The starting design is an 88-residue minibinder directed at a bacterial cupin type-2 domain-containing protein. Every structure here is computed, and every effect on binding comes from how a structure prediction model rates the interface, with nothing measured.

Target: MTRARATFTVQIDNDRVKVTQWRFAPGAETGWHRHAMDYVVVPMTTGTLLLETPQGEFESPLQAGVSYMRPTGVEHNVVNANAHEFVFVEIELK

Starting design: MQEFPFIVTQRVDRALRRRLERALVREAVRFVREMEAEGYRVSAEPIPGDPDRVRFRLRATVPTQTDAEDIGEEFFRALFEAKEAAAR

Co-folded model of the target and the binder:
Amino acid sequence: MTRARATFTVQIDNDRVKVTQWRFAPGAETGWHRHAMDYVVVPMTTGTLLLETPQGEFESPLQAGVSYMRPTGVEHNVVNANAHEFVFVEIELK
Amino acid sequence: MQEFPFIVTQRVDRALRRRLERALVREAVRFVREMEAEGYRVSAEPIPGDPDRVRFRLRATVPTQTDAEDIGEEFFRALFEAKEAAAR
């Protein structure tokens, strides 16, 4: 089963940070990727993300405006498990 | 302080399901006890899954979402390592 792909807009990209807004239709996914940088996630909507990894799955409920940070090396596919659009801003720290 | 819930799922070989699930439940108990000994409020309970998945509801009471995500990742890795060891 093939999921739709999330879309994104790069808002800032300089020698300190890269800031990208990600937008997911219901059921949409980023695709498999590995983070080369530490990054902050700022949810713009409230809902649950499904994080798929080769070893299993992690379901994380997020709240709009409640940011969190993850380290370099995280590798996963991010899926919008909600019936509504999900949006977050990703801030990668160079 | 806030309680952050997660669903954590390990994929398991159906042929080894009973052995792997037993190891995963034992590890979840060990993880919670160690976290409590370090002063954290954490719980992990098995929840229904399907034959090739063993699932847990993890709850962590911590100041921030980042703290909770860190604990969740530690739990996920601990479960994975226990599963791999039990599969050998």

The binder's first strand pairs with an exposed target strand, with backbone hydrogen bonds from I7 to target E59 and from T9 to target E57. Binder F6 and V8 rest on target F58, while R11 and R53 form salt bridges with target E57, and R55 with target E59. The binder's second helix lies alongside, reaching from target Y68 and R70 to the loop around target Q55. Below, residues not marked as the target's belong to the binder, and each variant is compared with the parent sequence, the best design so far.

The variant T61->I/E73->L is inferior by the score. Position 61, in the third strand, has no stable target contact in either form, and the helical L73 only grazes target F58 and R70. The salt bridge to target R70 shifts from D70 to E69, so the leucine may disturb the local charge pairing without packing well enough to compensate.

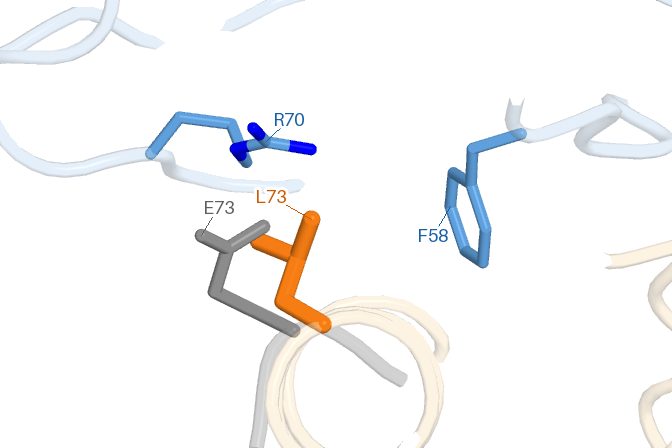
The E73->L swap beside target F58 and R70, with the old side chain gray, the new one orange and target residues blue. Here and below, any dashes link polar atoms that lie close in one sampled model; the description keeps to bonds found in a majority of the models.

With E69->D/F80->Y, the modelled interface deteriorates sharply. E69 hydrogen-bonds to target S60 and packs against target Y68 and R70, whereas aspartate, one carbon shorter, scarcely reaches them. Y80 still lies on target Q55, making lost reach at 69 the likelier cause.

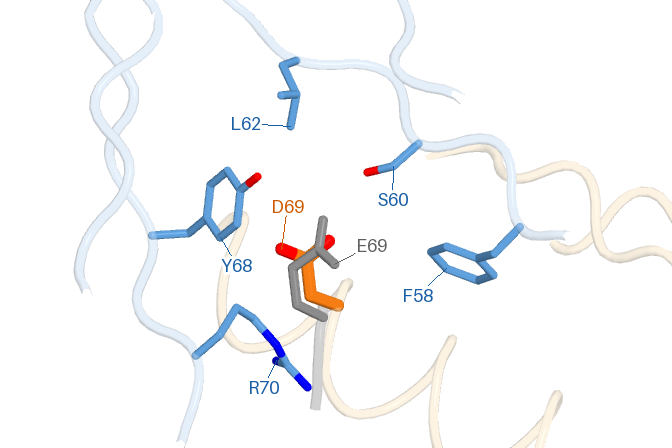
E69->D among target F58, S60, L62, Y68 and R70.

Q2->M/T66->A is far inferior by the score, and the model cannot place this binder reliably. Q2 only brushes target Q63 in the parent sequence, but T66 hydrogen-bonds to the backbone of target M69. Alanine has no hydroxyl to make that bond, which may unmoor the helix.

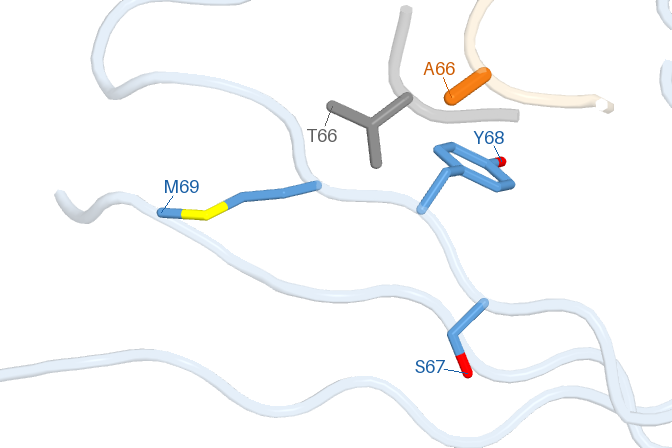
T66->A near target S67, Y68 and M69.

R53->H/Q65->F also causes a large deterioration of the modelled interface and leaves the pose uncertain. Histidine is a short, mostly neutral substitute for the arginine that pairs with target E57, and phenylalanine may be too bulky where Q65 meets target Y68. Either could be responsible.

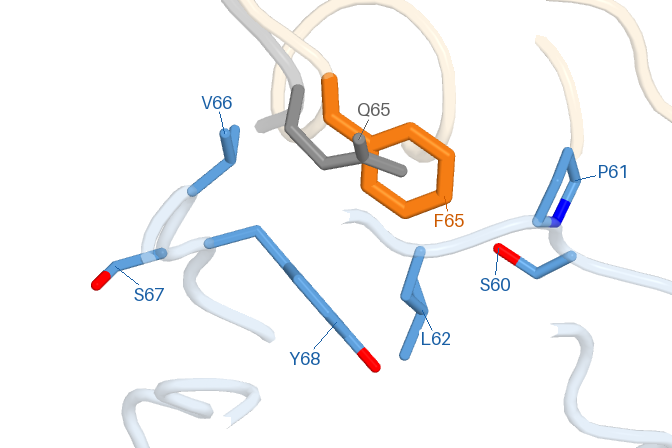
Q65->F, laid onto the earlier design's pose, near target S60, L62 and Y68.

The swaps T9->E/E69->V are far inferior by the score. Where T9 pairs with the backbone of target E57, glutamate brings two negative charges together, and the R55 salt bridge is lost as well. V69 keeps the packing on target Y68 and R70 but cannot hydrogen-bond to target S60. Repulsion at the strand pairing probably contributes.

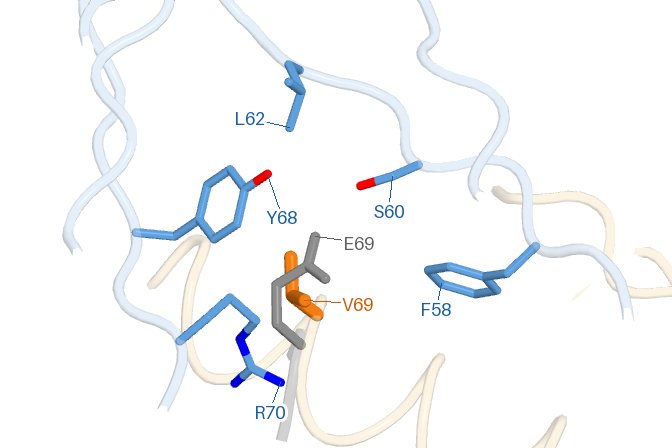
E69->V with target F58, S60, L62, Y68 and R70.

F6->Q/D70->E leaves the modelled interface essentially unchanged. Q6 trades aromatic packing on target F58 and S60 for a hydrogen bond to that serine. E70 drops the salt bridge to target R70, but E69 takes it over, so both losses appear to be offset.

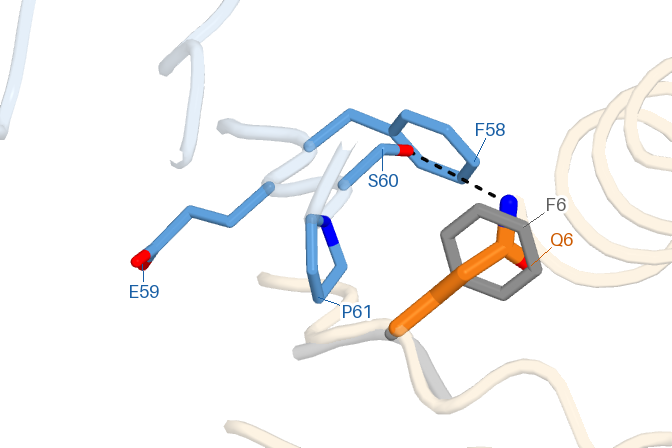
F6->Q alongside target F58, E59, S60 and P61.

For P63->R/F80->H, the modelled interface deteriorates greatly. Loop position 63 makes no lasting target contact before or after, and H80 lies on target Q55 as phenylalanine does. F6 and T9 lose some packing, perhaps because the proline helps shape the binder, but the contacts give no clear explanation.

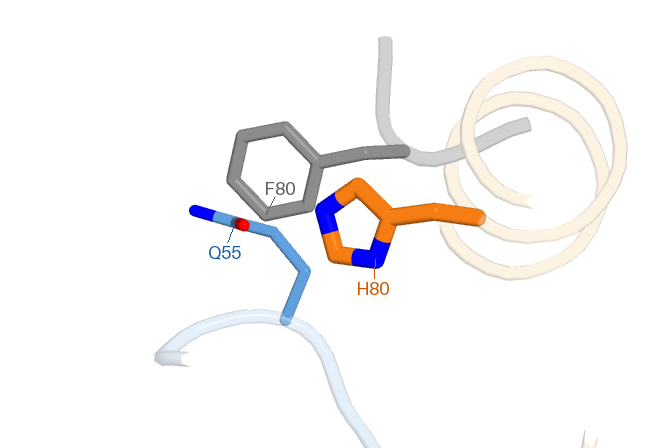
F80->H next to target Q55.

V8->K/E73->Y is inferior by the score. K8 still packs on target F58, and Y73, like the glutamate, only skims target R70. Q10 and F76 even gain contacts with the target loop. A charged residue may suit the aromatic surface less well than valine, though the contacts do not show why the variant falls behind.

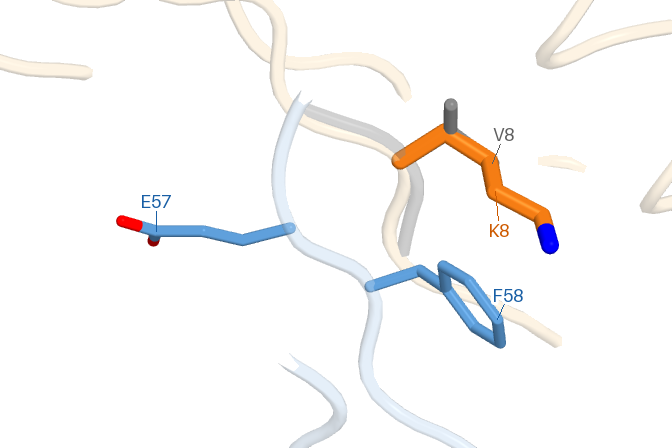
V8->K beside target E57 and F58.

Under Q65->A/D70->K, the modelled interface deteriorates severely. Alanine is too small to retain the packing of Q65 on target Y68, and lysine replaces an acidic partner of target R70 with a like charge. E69 picks up the salt bridge, apparently without making up for these changes.

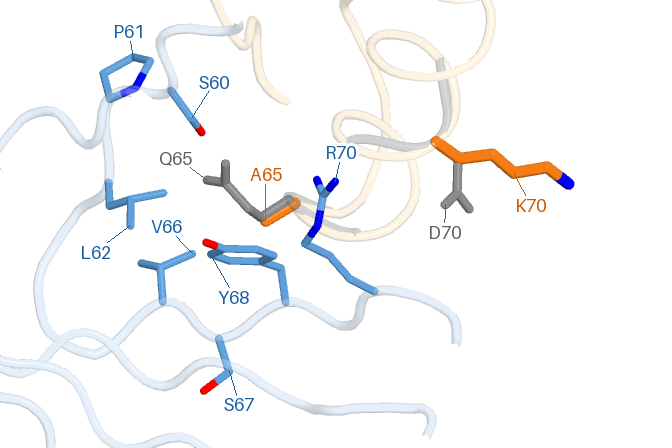
Q65->A and D70->K near target V66, S67, Y68 and R70.

I7->N/D70->E is far inferior by the score. N7 keeps the backbone pairing and packing with target E59 and adds a hydrogen bond. E70 again loses target R70, and this time E69 does not take over the bridge. That uncompensated loss, perhaps with asparagine's weaker preference for strands, could explain the result.

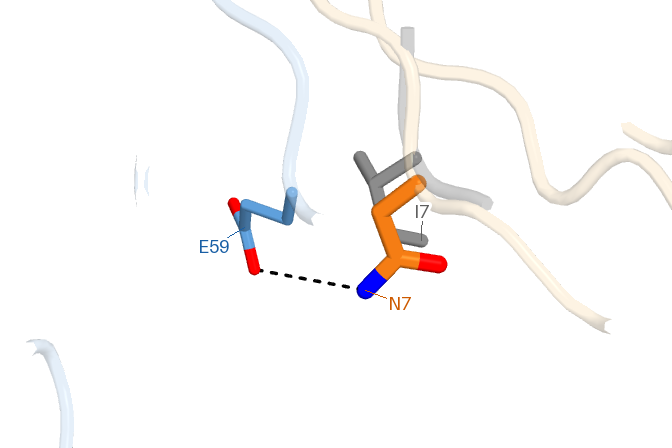
I7->N opposite target E59.

With E69->M/F80->H, the modelled interface improves. Methionine gives up the hydrogen bond to target S60 but packs on target F58 as well as Y68 and R70, as suits a long, flexible, nonpolar side chain between aromatic rings. H80 stays on target Q55, and Q10 gains a hydrogen bond to that residue's backbone, while the R53 salt bridge lapses. The methionine is a plausible source of the gain, though it is not tested alone. Both swaps enter the parent sequence.

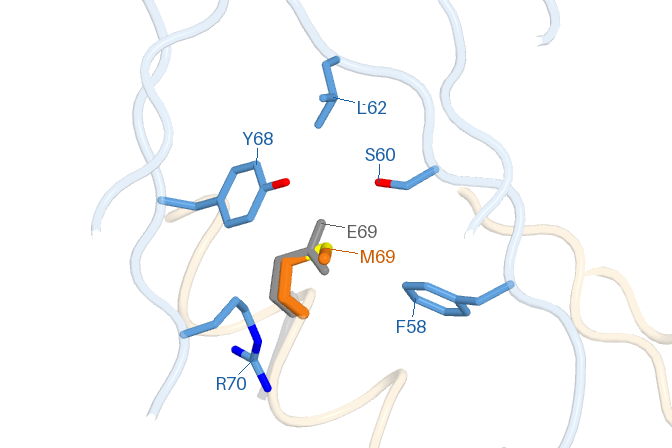
E69->M amid target F58, S60, L62, Y68 and R70.

F6->Y/M69->Y is far inferior by the score. Y6 keeps the contacts of F6, while Y69 retains those of methionine, reaches target L51 and hydrogen-bonds to target S60. The added contacts do not explain the decline, although a rigid ring might crowd this site.

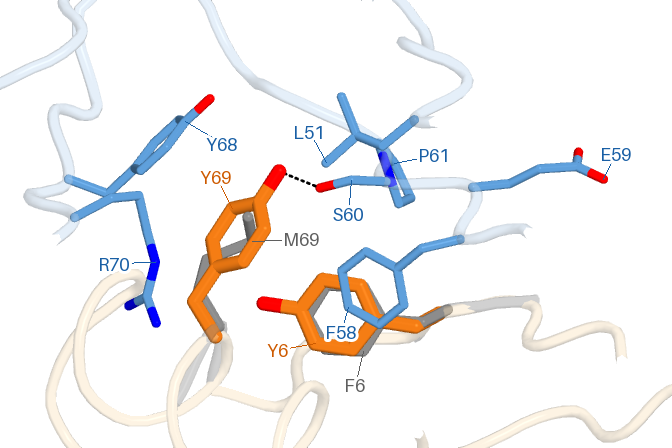
M69->Y and F6->Y with target L51, F58, S60, Y68 and R70.

The modelled interface deteriorates with T66->S/M69->Q. Serine preserves the hydrogen bond to the backbone of target M69. Glutamine restores the bond to target S60 but loses target F58, as does F76, suggesting that nonpolar contact is worth more here than that polar bond.

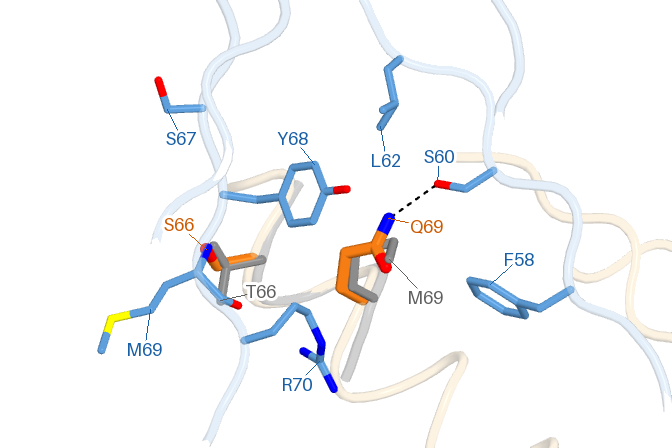
M69->Q and T66->S near target F58, S60, Y68, M69 and R70.

Q2->M/M69->S is likewise inferior by the score. M2 makes no steady contact, and the small S69 touches only target R70, leaving target F58 and Y68. This fits a need for length at position 69.

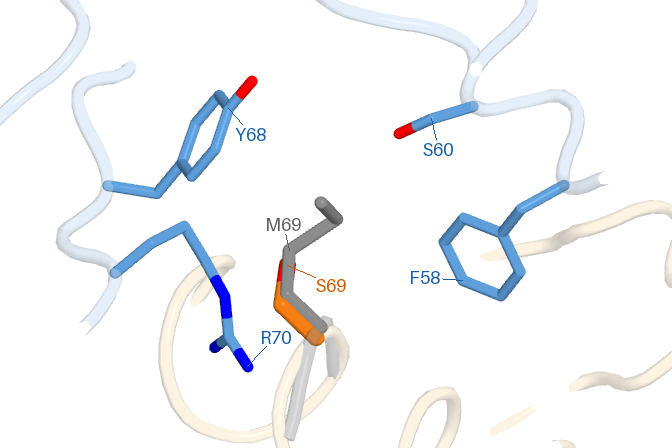
M69->S facing target F58, S60, Y68 and R70.

T9->P/E73->Q makes the modelled interface deteriorate markedly. Proline has no backbone amide hydrogen, and the bond to target E57 disappears along with the I7 pairing and F6 packing. Q73 touches target F58 and reduces the salt bridge that E73 now makes with target R70 to a hydrogen bond. The broken strand pairing is probably the main cost.

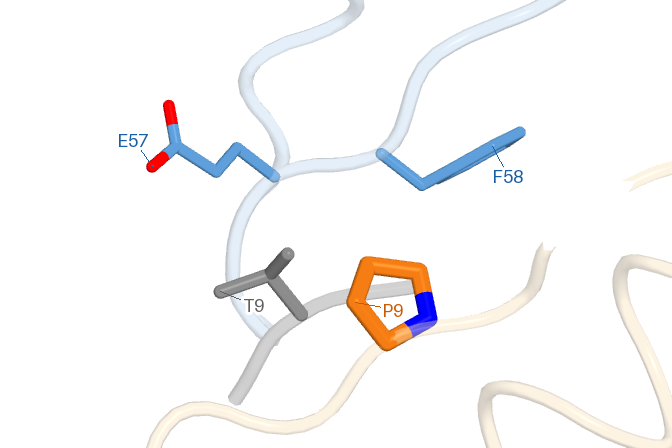
T9->P by target E57 and F58.

E73->L/F76->R is superior by the score. L73 exchanges the salt bridge for packing on target F58 and R70, contacts that M69 now relinquishes. Where F76 only packs, R76 hydrogen-bonds to target T53 and Q55 and also lies against target G56, a good match for a polar loop. Q65 gains a bond to target S60. Since E73->L also appears in an earlier, inferior variant, its value may depend on its neighbours. Both swaps are carried forward.

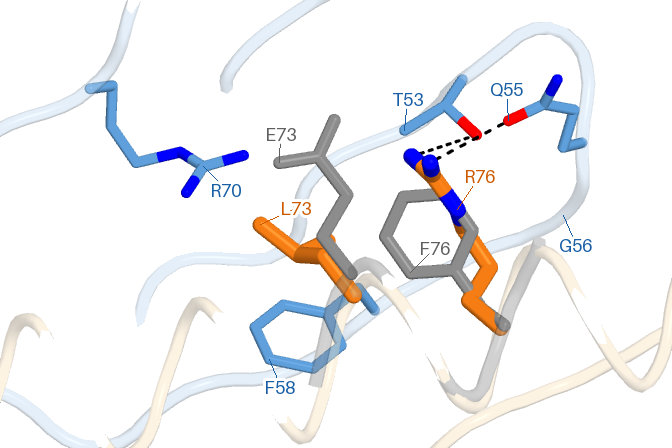
F76->R and E73->L with target T53, Q55, G56, F58 and R70.

G72->V/R76->L is about level with the parent sequence by the score, and is not kept. V72 packs on target F58, which glycine hardly reaches, and L76 covers the same loop as arginine, plus target F58, without the hydrogen bonds. Nonpolar packing seems able to stand in for them.

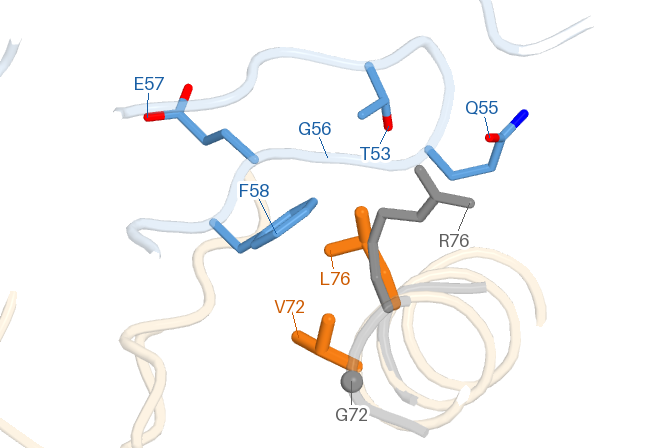
R76->L and G72->V near target T53, Q55, G56 and F58.

With F6->L/D70->N, the modelled interface deteriorates. Leucine still packs on target F58 and S60, while asparagine turns the salt bridge with target R70 into a neutral hydrogen bond. The charge may matter because positions 69 and 73 no longer supply an acid.

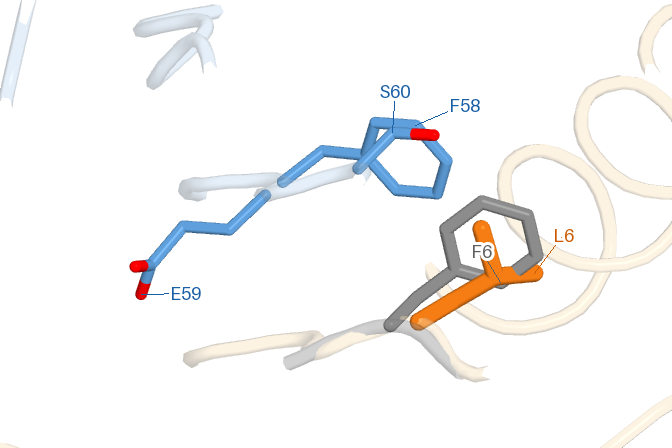
F6->L against target F58, E59 and S60.

I7->N/R55->K leaves the modelled interface much as it is. N7 maintains the backbone pairing and packing with target E59, while K55 loses the salt bridge and barely reaches that residue. The bridge thus appears dispensable here, and asparagine at 7 is not always costly.

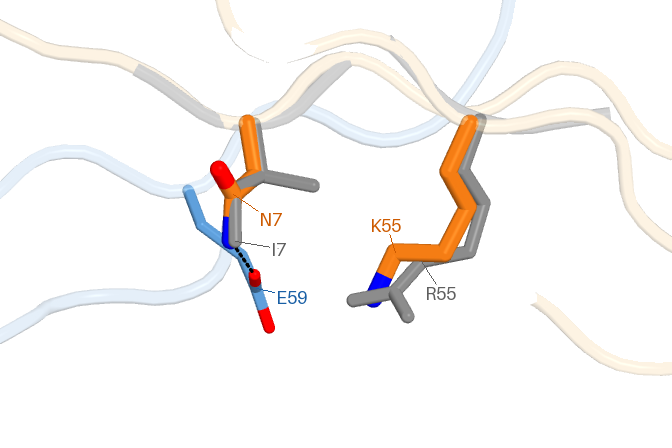
I7->N and R55->K around target E59.

The best design overall carries E69->M/E73->L/F76->R/F80->H, all in the second helix. It is far superior to the starting design by the score, and its interface is predicted with confidence.

Final design: MQEFPFIVTQRVDRALRRRLERALVREAVRFVREMEAEGYRVSAEPIPGDPDRVRFRLRATVPTQTDAMDIGLEFRRALHEAKEAAAR

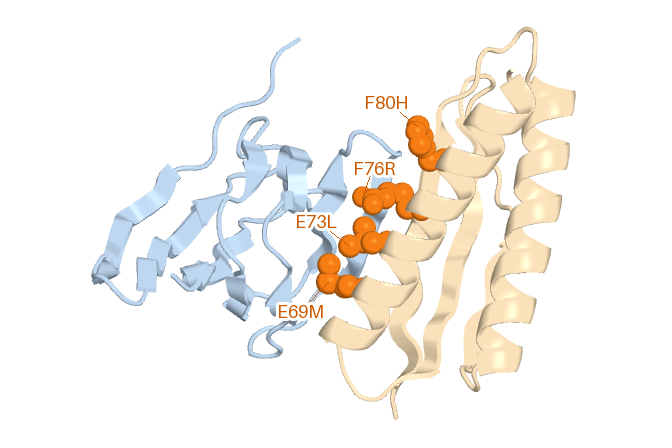
The final complex, with the target pale blue, the binder pale orange and the side chains that differ from the start as orange spheres.

Although paired swaps leave individual contributions uncertain, the predictions favor an unbroken binder strand whose backbone at 7 and 9 pairs with target E59 and E57. Nonpolar side chains at 6 and 8 cover target F58, with glutamine tolerated at 6, and basic residues on the third strand face the two target glutamates. Along the helix, they favor glutamine at 65 against target Y68, a hydroxyl at 66 for the backbone of target M69, and aspartate at 70 for target R70. Methionine at 69 and leucine at 73 together cover target Y68, F58 and R70, while position 76 can meet the target loop with arginine, or with leucine alongside V72, and H80 rests on target Q55. The predictions argue against proline or an acid at 9, short or bulky aromatic residues at 69, alanine at 65 or 66, and leaving target R70 without an acidic partner.